# Mutating a minibinder against RPB4

The target was RPB4 from Hepatospora eriocheir.

Target sequence: MFELGEENRKASIPEVYHIMNEIKDRYQYNNSNRAIVFRETFEYVRELNQIENSKDLENLKKLLKEEFYLKGDDISSLLSLFPSTVVEVRALIPTLKYIDDEIIKQFLNQMKKIKK

Starting binder: STDAIIRLEARSFLAEFLIAFITGDDDEFADFLKKLAKKFKKDKKYFEKKGDGSDPPLLKRLKRLFIFADKFLEFVDEEDDEDEDEEEEEEER

Modelled complex:
């Protein structure tokens, strides 16, 4: 579960989605501008989100950290970009540029299993 | 790679939005929206152009967000007459 007040590392798109999904009932039927901005932002992040189940998100975060030793910011980038190939990972996430191809393939395969 | 660029911009916006919306009071959230609207102010006329049919879905939703943020900013502007002096934080002038 993602908690507010954790590190100032950028939350990933799925993390934002699941937090907004937890509080959406507070804003679902009023016409205040704050609620309207919330609902439009929620529709936006829902379209971007690639991980439908919040437990799958937490399990994948744990896997990437504990088995692949990835840093939090790299995990956030992977979850947000959801690259499908080694070439994409190296092009889009410079801190992962020099990780061995076989390791990248391994965690990409795990990510594919939970992609919606 | 257009999708990746959109996602990178979206992640940055969404992370800041979440913090401002959940942890900030109404004034802090209004300040966040004010800064957001300034960043996209020169794109405001772009919101109203009718070439939107060819826009990628994510850009189309961003344009909708700017319309609602701009509307919220009108509401804040009535209270912002004295707060306009604080907008210098984006520029040191």

All structures and outcomes here were computed rather than measured, with each effect judged by the score of a predicted interface.

## 1. I6S

I6S gave a large predicted loss against the starting design, which was the first template. I6, in binder helix 1, had only grazed target Y44, yet the mutant could not be placed reliably on the target. So faint a contact does not explain the result; serine may have weakened the helix or its packing within the binder.

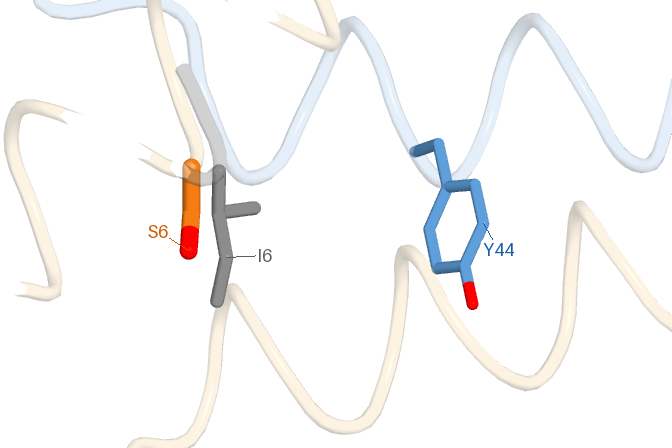
I6S beside target Y44, with the old side chain in gray, the new one in orange and target residues in blue. The close-ups each come from a single predicted structure, whose polar contacts are dashed; the text goes by what most predictions agree on, which may be fewer bonds.

## 2. A15S

A15S was superior by the score and became the template. In helix 1, alanine had rested against target K10, whereas serine brushed target A11 and V16. Binder R11 also gained contact with target A11. A small polar side chain may suit the edge of this target loop, although no new hydrogen bond accounted for the gain.

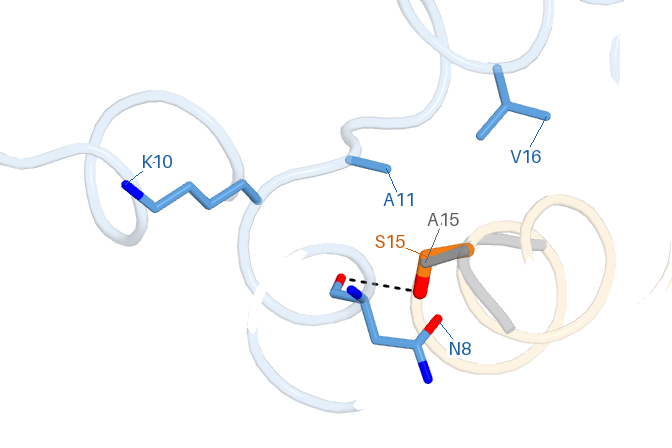
A15S with target N8, K10, A11 and V16.

## 3. L8V+L14I+D26E

L8V+L14I+D26E was far inferior by the score, and its binding mode was uncertain. In the template's helix 1, L8 had met target L81, and L14 had lain against target V16, Y44 and V45. D26, in helix 2, had formed a salt bridge with target R34. Branching close to the backbone may have fitted these hydrophobic sites poorly, but no single mutation could be blamed.

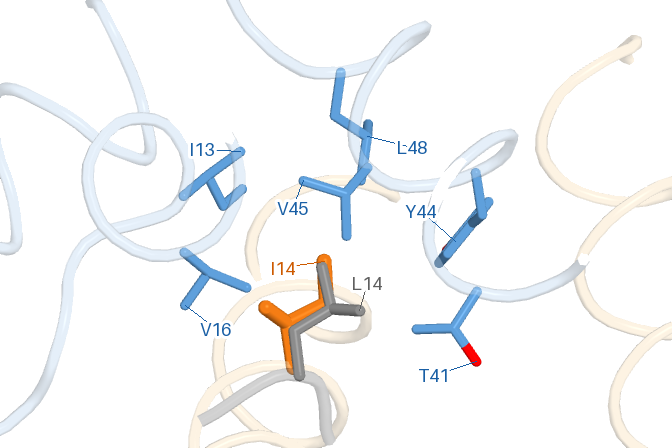
L14I with target I13, V16, T41, Y44, V45 and L48.

## 4. L8I+G24D+D26Q

A large predicted loss followed L8I+G24D+D26Q. Isoleucine only skimmed target L81. Replacing G24, in the loop after helix 1, removed a light contact with target R34, and neutral Q26 lost the salt bridge to that arginine. Binder R11 shifted from target A11 and S12 toward D73 and S76. The weakened hold on R34 was a plausible cause.

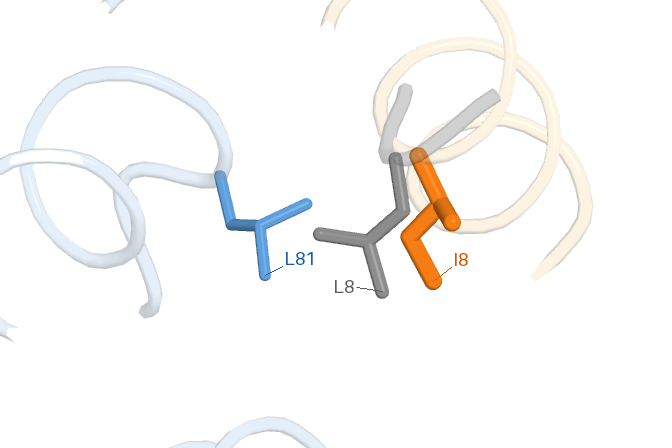
L8I beside target L81.

## 5. A4W+F29L

A4W+F29L scored as inferior to the template. Near the start of helix 1, tryptophan reached target L92, as alanine already had. In helix 2, the smaller L29 kept target R34 but lost V37, giving up a hydrophobic contact. Binder R7 also lost its hydrogen bond to the backbone of target S80.

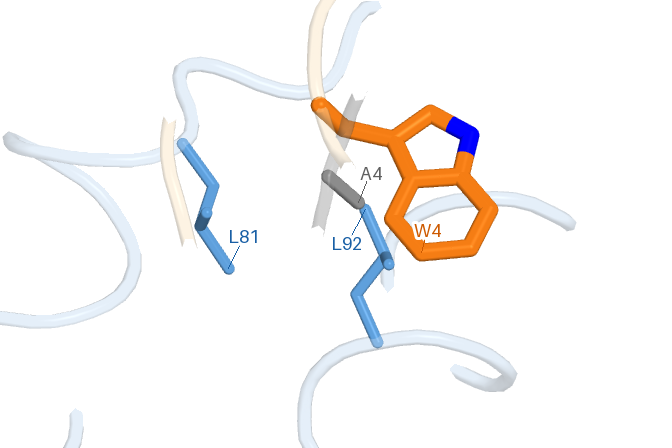
A4W with target L81 and L92.

## 6. F29Y

F29Y on its own produced a predicted loss. Like leucine, tyrosine stayed against target R34 and lost V37, while binder F17 moved from target V37 to F38. This suggested that an unsubstituted phenyl ring fitted best, with leucine offering too little surface and tyrosine adding an awkward hydroxyl.

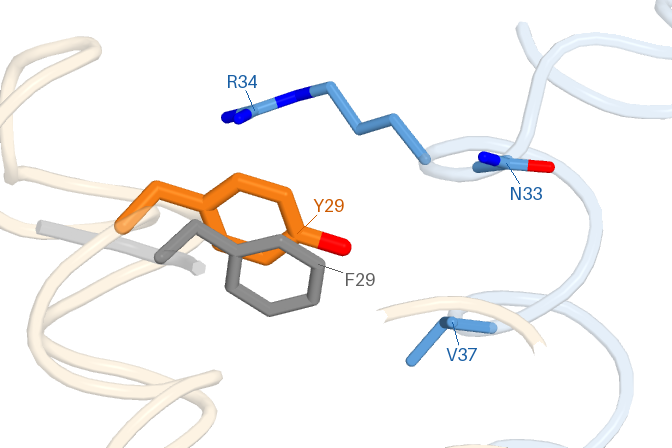
F29Y with target N33, R34 and V37.

## 7. A20G+L58R

The score put A20G+L58R below the template. Glycine gave up a faint contact with target R34 and may have loosened helix 1. In helix 3, R58 still lay against target L48, but brought a charge to a hydrophobic partner. Either mutation could have been responsible.

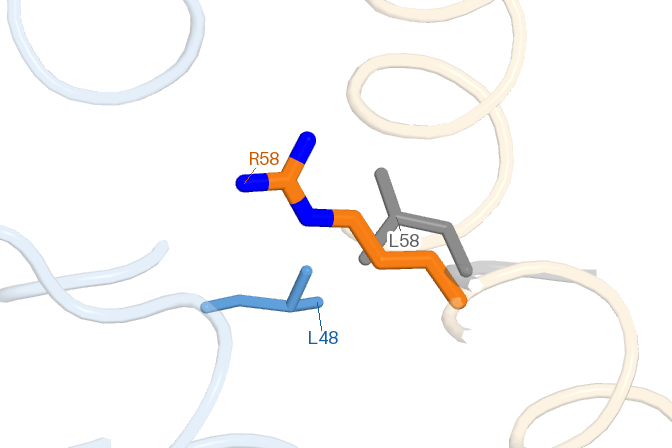
L58R beside target L48.

## 8. R7I

R7I brought a predicted loss. From helix 1, arginine had hydrogen-bonded to the backbone of target L48 and S80 while lying against L81. Isoleucine touched target S80 and L81 but could make neither bond, and binder R11 lost contact with target S80. The site appeared to need a long hydrogen-bond donor.

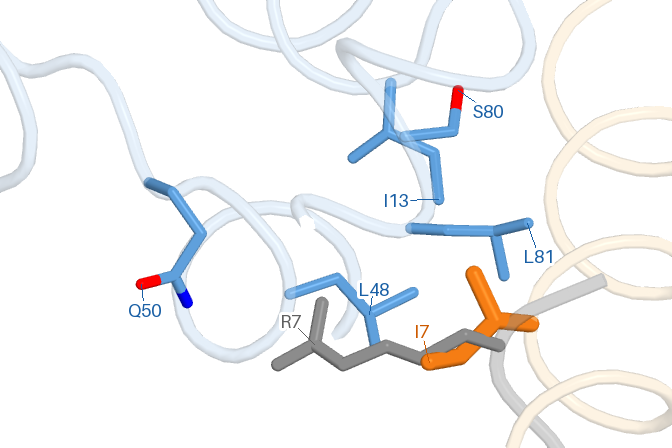
R7I with target I13, L48, Q50, S80 and L81.

## 9. E16R+L58M

E16R+L58M was inferior by the score. Position 16, in helix 1, had no consistent target partner with either charge, and M58 preserved the contact with target L48. Binder R7 gained target I13, and binder F68 lost target E40. These small shifts did not clearly explain the outcome.

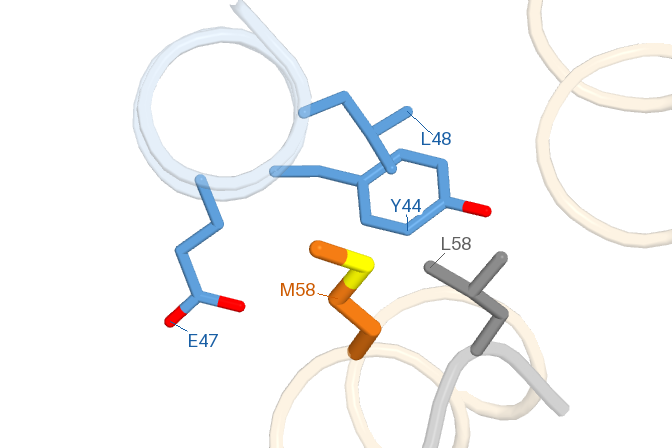
L58M with target Y44, E47 and L48.

## 10. F13L+E16I+F72W

For F13L+E16I+F72W, the result was a predicted loss. Shortening F13 in helix 1 removed its contact with target T41, and I16 remained out of the interface. In helix 3, W72 met the same target residues as phenylalanine, N33 and V37, so the larger ring found no new partner. Binder R61 also lost its packing against target E47.

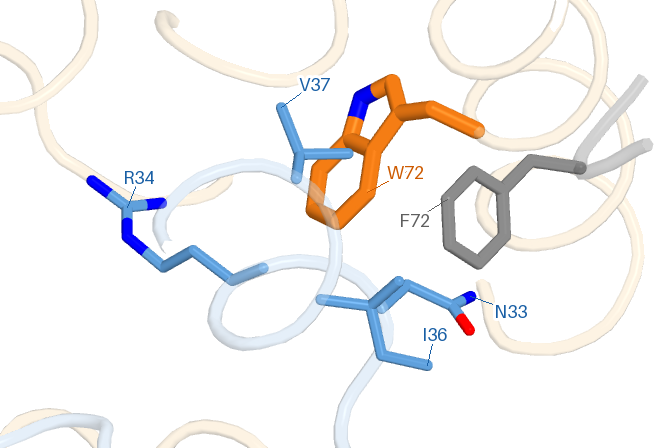
F72W with target N33, R34, I36 and V37.

## 11. L8A+R11A

L8A+R11A left the score about level, and the template was kept. Position 8 retained only a trace of contact with target L81. In helix 1, R11 had hydrogen-bonded to target S76 and S77 and touched A11, S12 and S80; its replacement simply rested on target I13. Those polar contacts may have barely repaid the cost of shedding water, or the two mutations may have offset each other.

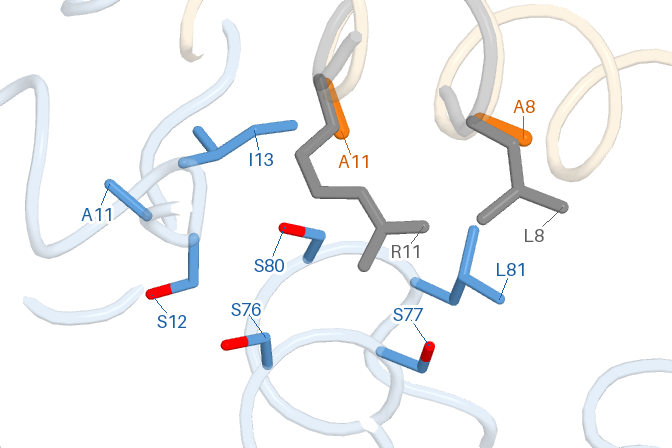
R11A and L8A with target A11, S12, I13, S76, S77, S80 and L81.

## 12. L14Y+S15T+F72R

L14Y+S15T+F72R caused a large predicted loss, leaving no dependable placement on the target. Tyrosine may have crowded the hydrophobic site that L14 filled among target V16, Y44 and V45. Threonine added bulk near target A11, and arginine put a charge where F72 had covered target N33 and V37. Their effects could not be separated.

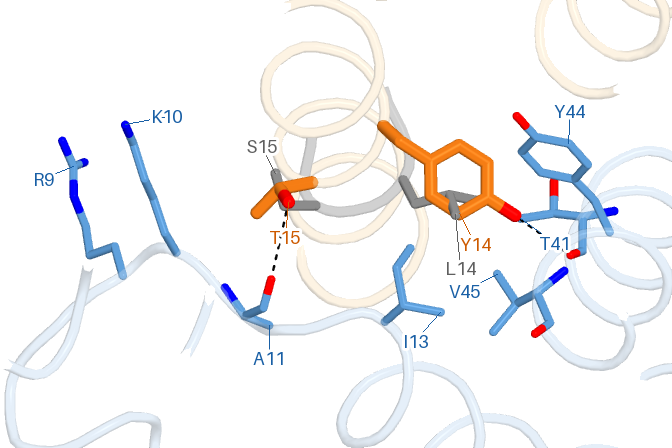
L14Y and S15T with target R9, K10, A11, I13, T41, Y44 and V45.

## 13. R7K+D26Q

By the score, R7K+D26Q was inferior. Lysine kept the positive charge but only brushed target I13, Q50, S80 and L81, without arginine's bonds to the backbone. Q26 again lost the salt bridge to target R34. Together with R7I, this suggested that position 7 relied on the reach and geometry of the guanidinium group.

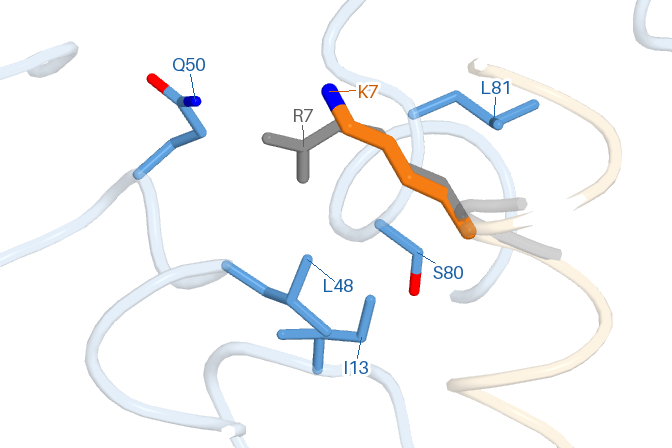
R7K with target I13, L48, Q50, S80 and L81.

## 14. A4Q+L18A+R61K

A4Q+L18A+R61K fell far below the template by the score, and the modelled complex was unreliable. Previously, A4 had met target L92, and L18 in helix 1 had covered target V16 and I19. R61, in helix 3, had lain along target Y44 and paired with E47. Truncating L18 could have left a hydrophobic gap, though this mutant did not isolate that effect.

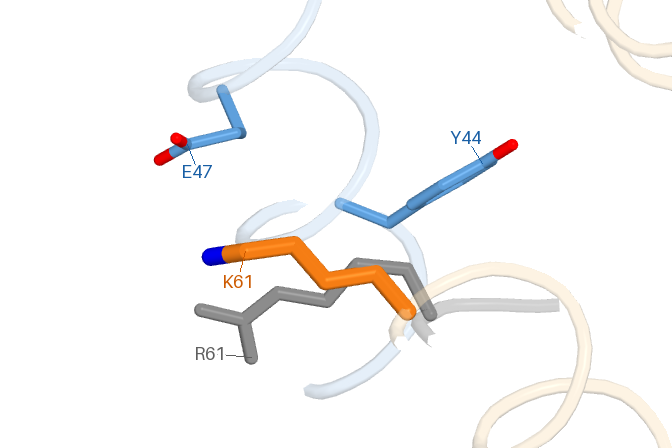
R61K with target Y44 and E47.

## 15. P57R+F68A

P57R+F68A delivered a large predicted gain and became the template. In helix 3, proline had made no lasting target contact, whereas R57 lay against target E47 and took over the salt bridge from binder R61. A68 still met target I36, V37 and E40, so the ring was unnecessary for reaching them. Binder D25 gained a backbone hydrogen bond to target R34, although binder D55 came close to the like charge of target E47. The new ion pair and reduced crowding could both have helped.

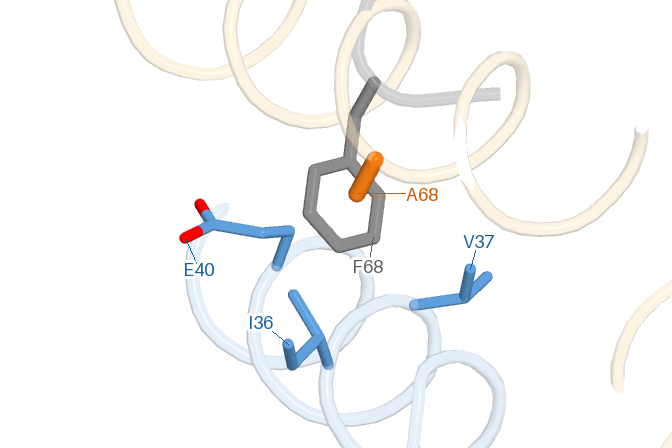
F68A with target I36, V37 and E40.

## 16. A10L+R57N+L58Y

A10L+R57N+L58Y showed a large predicted loss. L10, in helix 1, touched target Y44 just as alanine had. N57 lost the salt bridge with target E47, and Y58 no longer held target E47 or L48. Binder D25 also lost its bond to target R34. The outcome was consistent with positions 57 and 58 anchoring this end of helix 3.

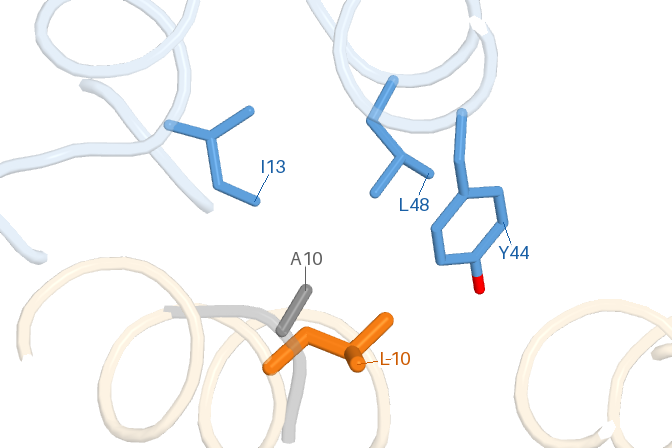
A10L with target I13, Y44 and L48.

## 17. L58A+R61Q+R64H

L58A+R61Q+R64H, all in helix 3, was far inferior by the score. A58 lost target E47 and L48, and Q61 moved from target E43 and Y44 to L48. H64 touched target E43 and Y44 but replaced the salt bridge to E40 with a hydrogen bond. Binder G24 and D25 lost their backbone bonds to target R34. Removing positive charge opposite the target's glutamates probably contributed.

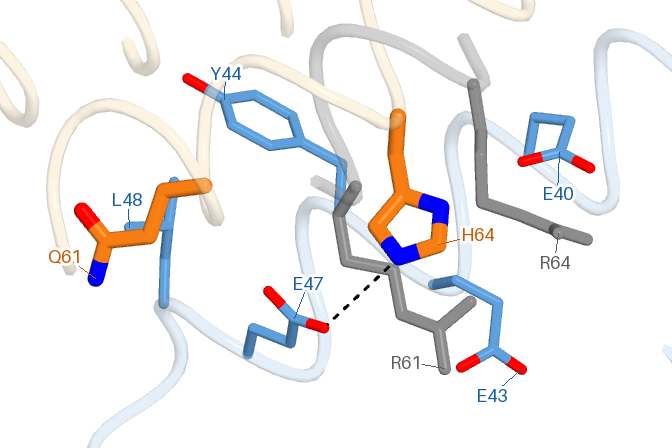
R64H and R61Q with target E40, E43, Y44, E47 and L48.

## 18. A4W+I22L

A4W+I22L made no clear difference to the score, so the template stayed. Tryptophan now reached target E88 as well as L92. Near the end of helix 1, L22 only grazed target I23 and Y27, where isoleucine had sat firmly against I23. A benefit at one end of the helix may have cancelled a cost at the other, or neither mattered much.

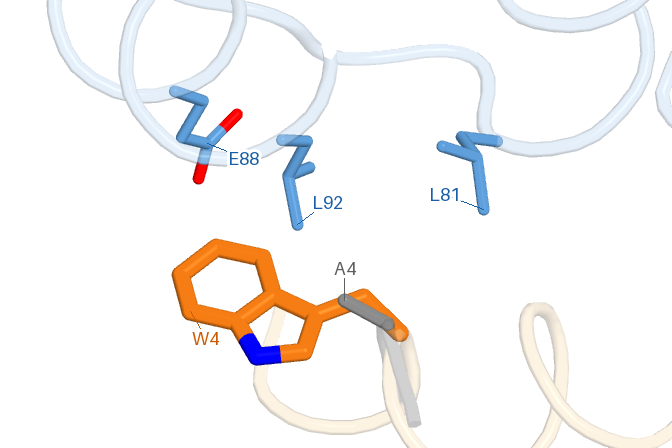
A4W with target L81, E88 and L92.

## 19. A4Y+T23N+K38P

A4Y+T23N+K38P yielded a predicted gain and became the template. Tyrosine extended the contact at target L92 to L81, P83 and E88, and hydrogen-bonded to E88, which tryptophan had not done. Position 23 in helix 1 and position 38 in helix 2 had no persistent target partners before or after. Binder F17 gained target M20 and F38, while binder I22 lost target I23. Y4 offered the most direct explanation, but the other mutations could have acted through the fold.

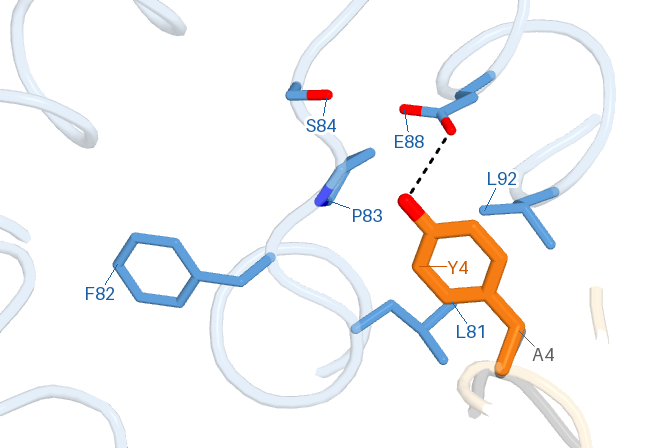
A4Y with target L81, F82, P83, S84, E88 and L92.

## The final design and what RPB4 favors

Mutant 19 was the best overall, far superior to the start by the score and with a confidently predicted interface. It carried A4Y+A15S+T23N+K38P+P57R+F68A.

Final binder: STDYIIRLEARSFLSEFLIAFINGDDDEFADFLKKLAPKFKKDKKYFEKKGDGSDPRLLKRLKRLFIAADKFLEFVDEEDDEDEDEEEEEEER

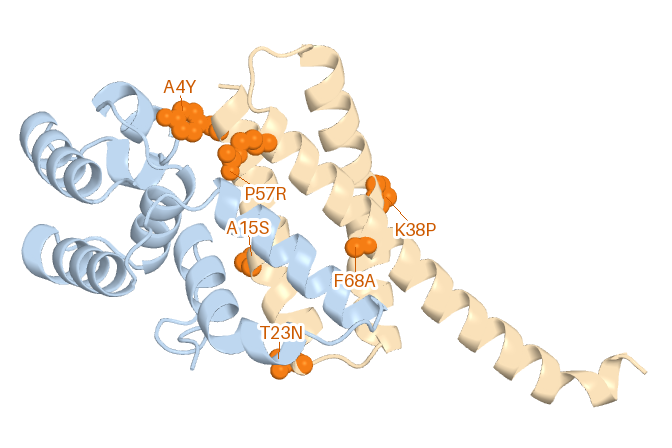
The final complex, with the target in pale blue, the binder in pale orange and side chains that differ from the start as orange spheres.

The predictions favored a hydrophobic face on binder helix 1, with L14, F17, L18 and F21 covering target V16, I19, M20, Y27, V37, F38, T41 and V45. At one end, they favored arginine at binder position 7, bonding to the backbone of target L48 and S80, and tyrosine at position 4, with its ring near target L92 and a hydrogen bond to E88. At the other, they favored binder F29 against target V37, and D26 and the preceding loop backbone around target R34.

On helix 3, the favored pattern was arginine at 57 and 64 opposite target E47 and E40, leucine at 58 against target L48, and alanine at 68. Serine suited binder position 15, while L8 and R11 could be trimmed together at little predicted cost.

The clearest mutations to avoid were I6S, R7I and F29Y, each a predicted loss on its own. Replacing binder L14, L18, D26 or L58, or neutralizing the helix 3 arginines, was also disfavored, although that evidence came only from combined mutations.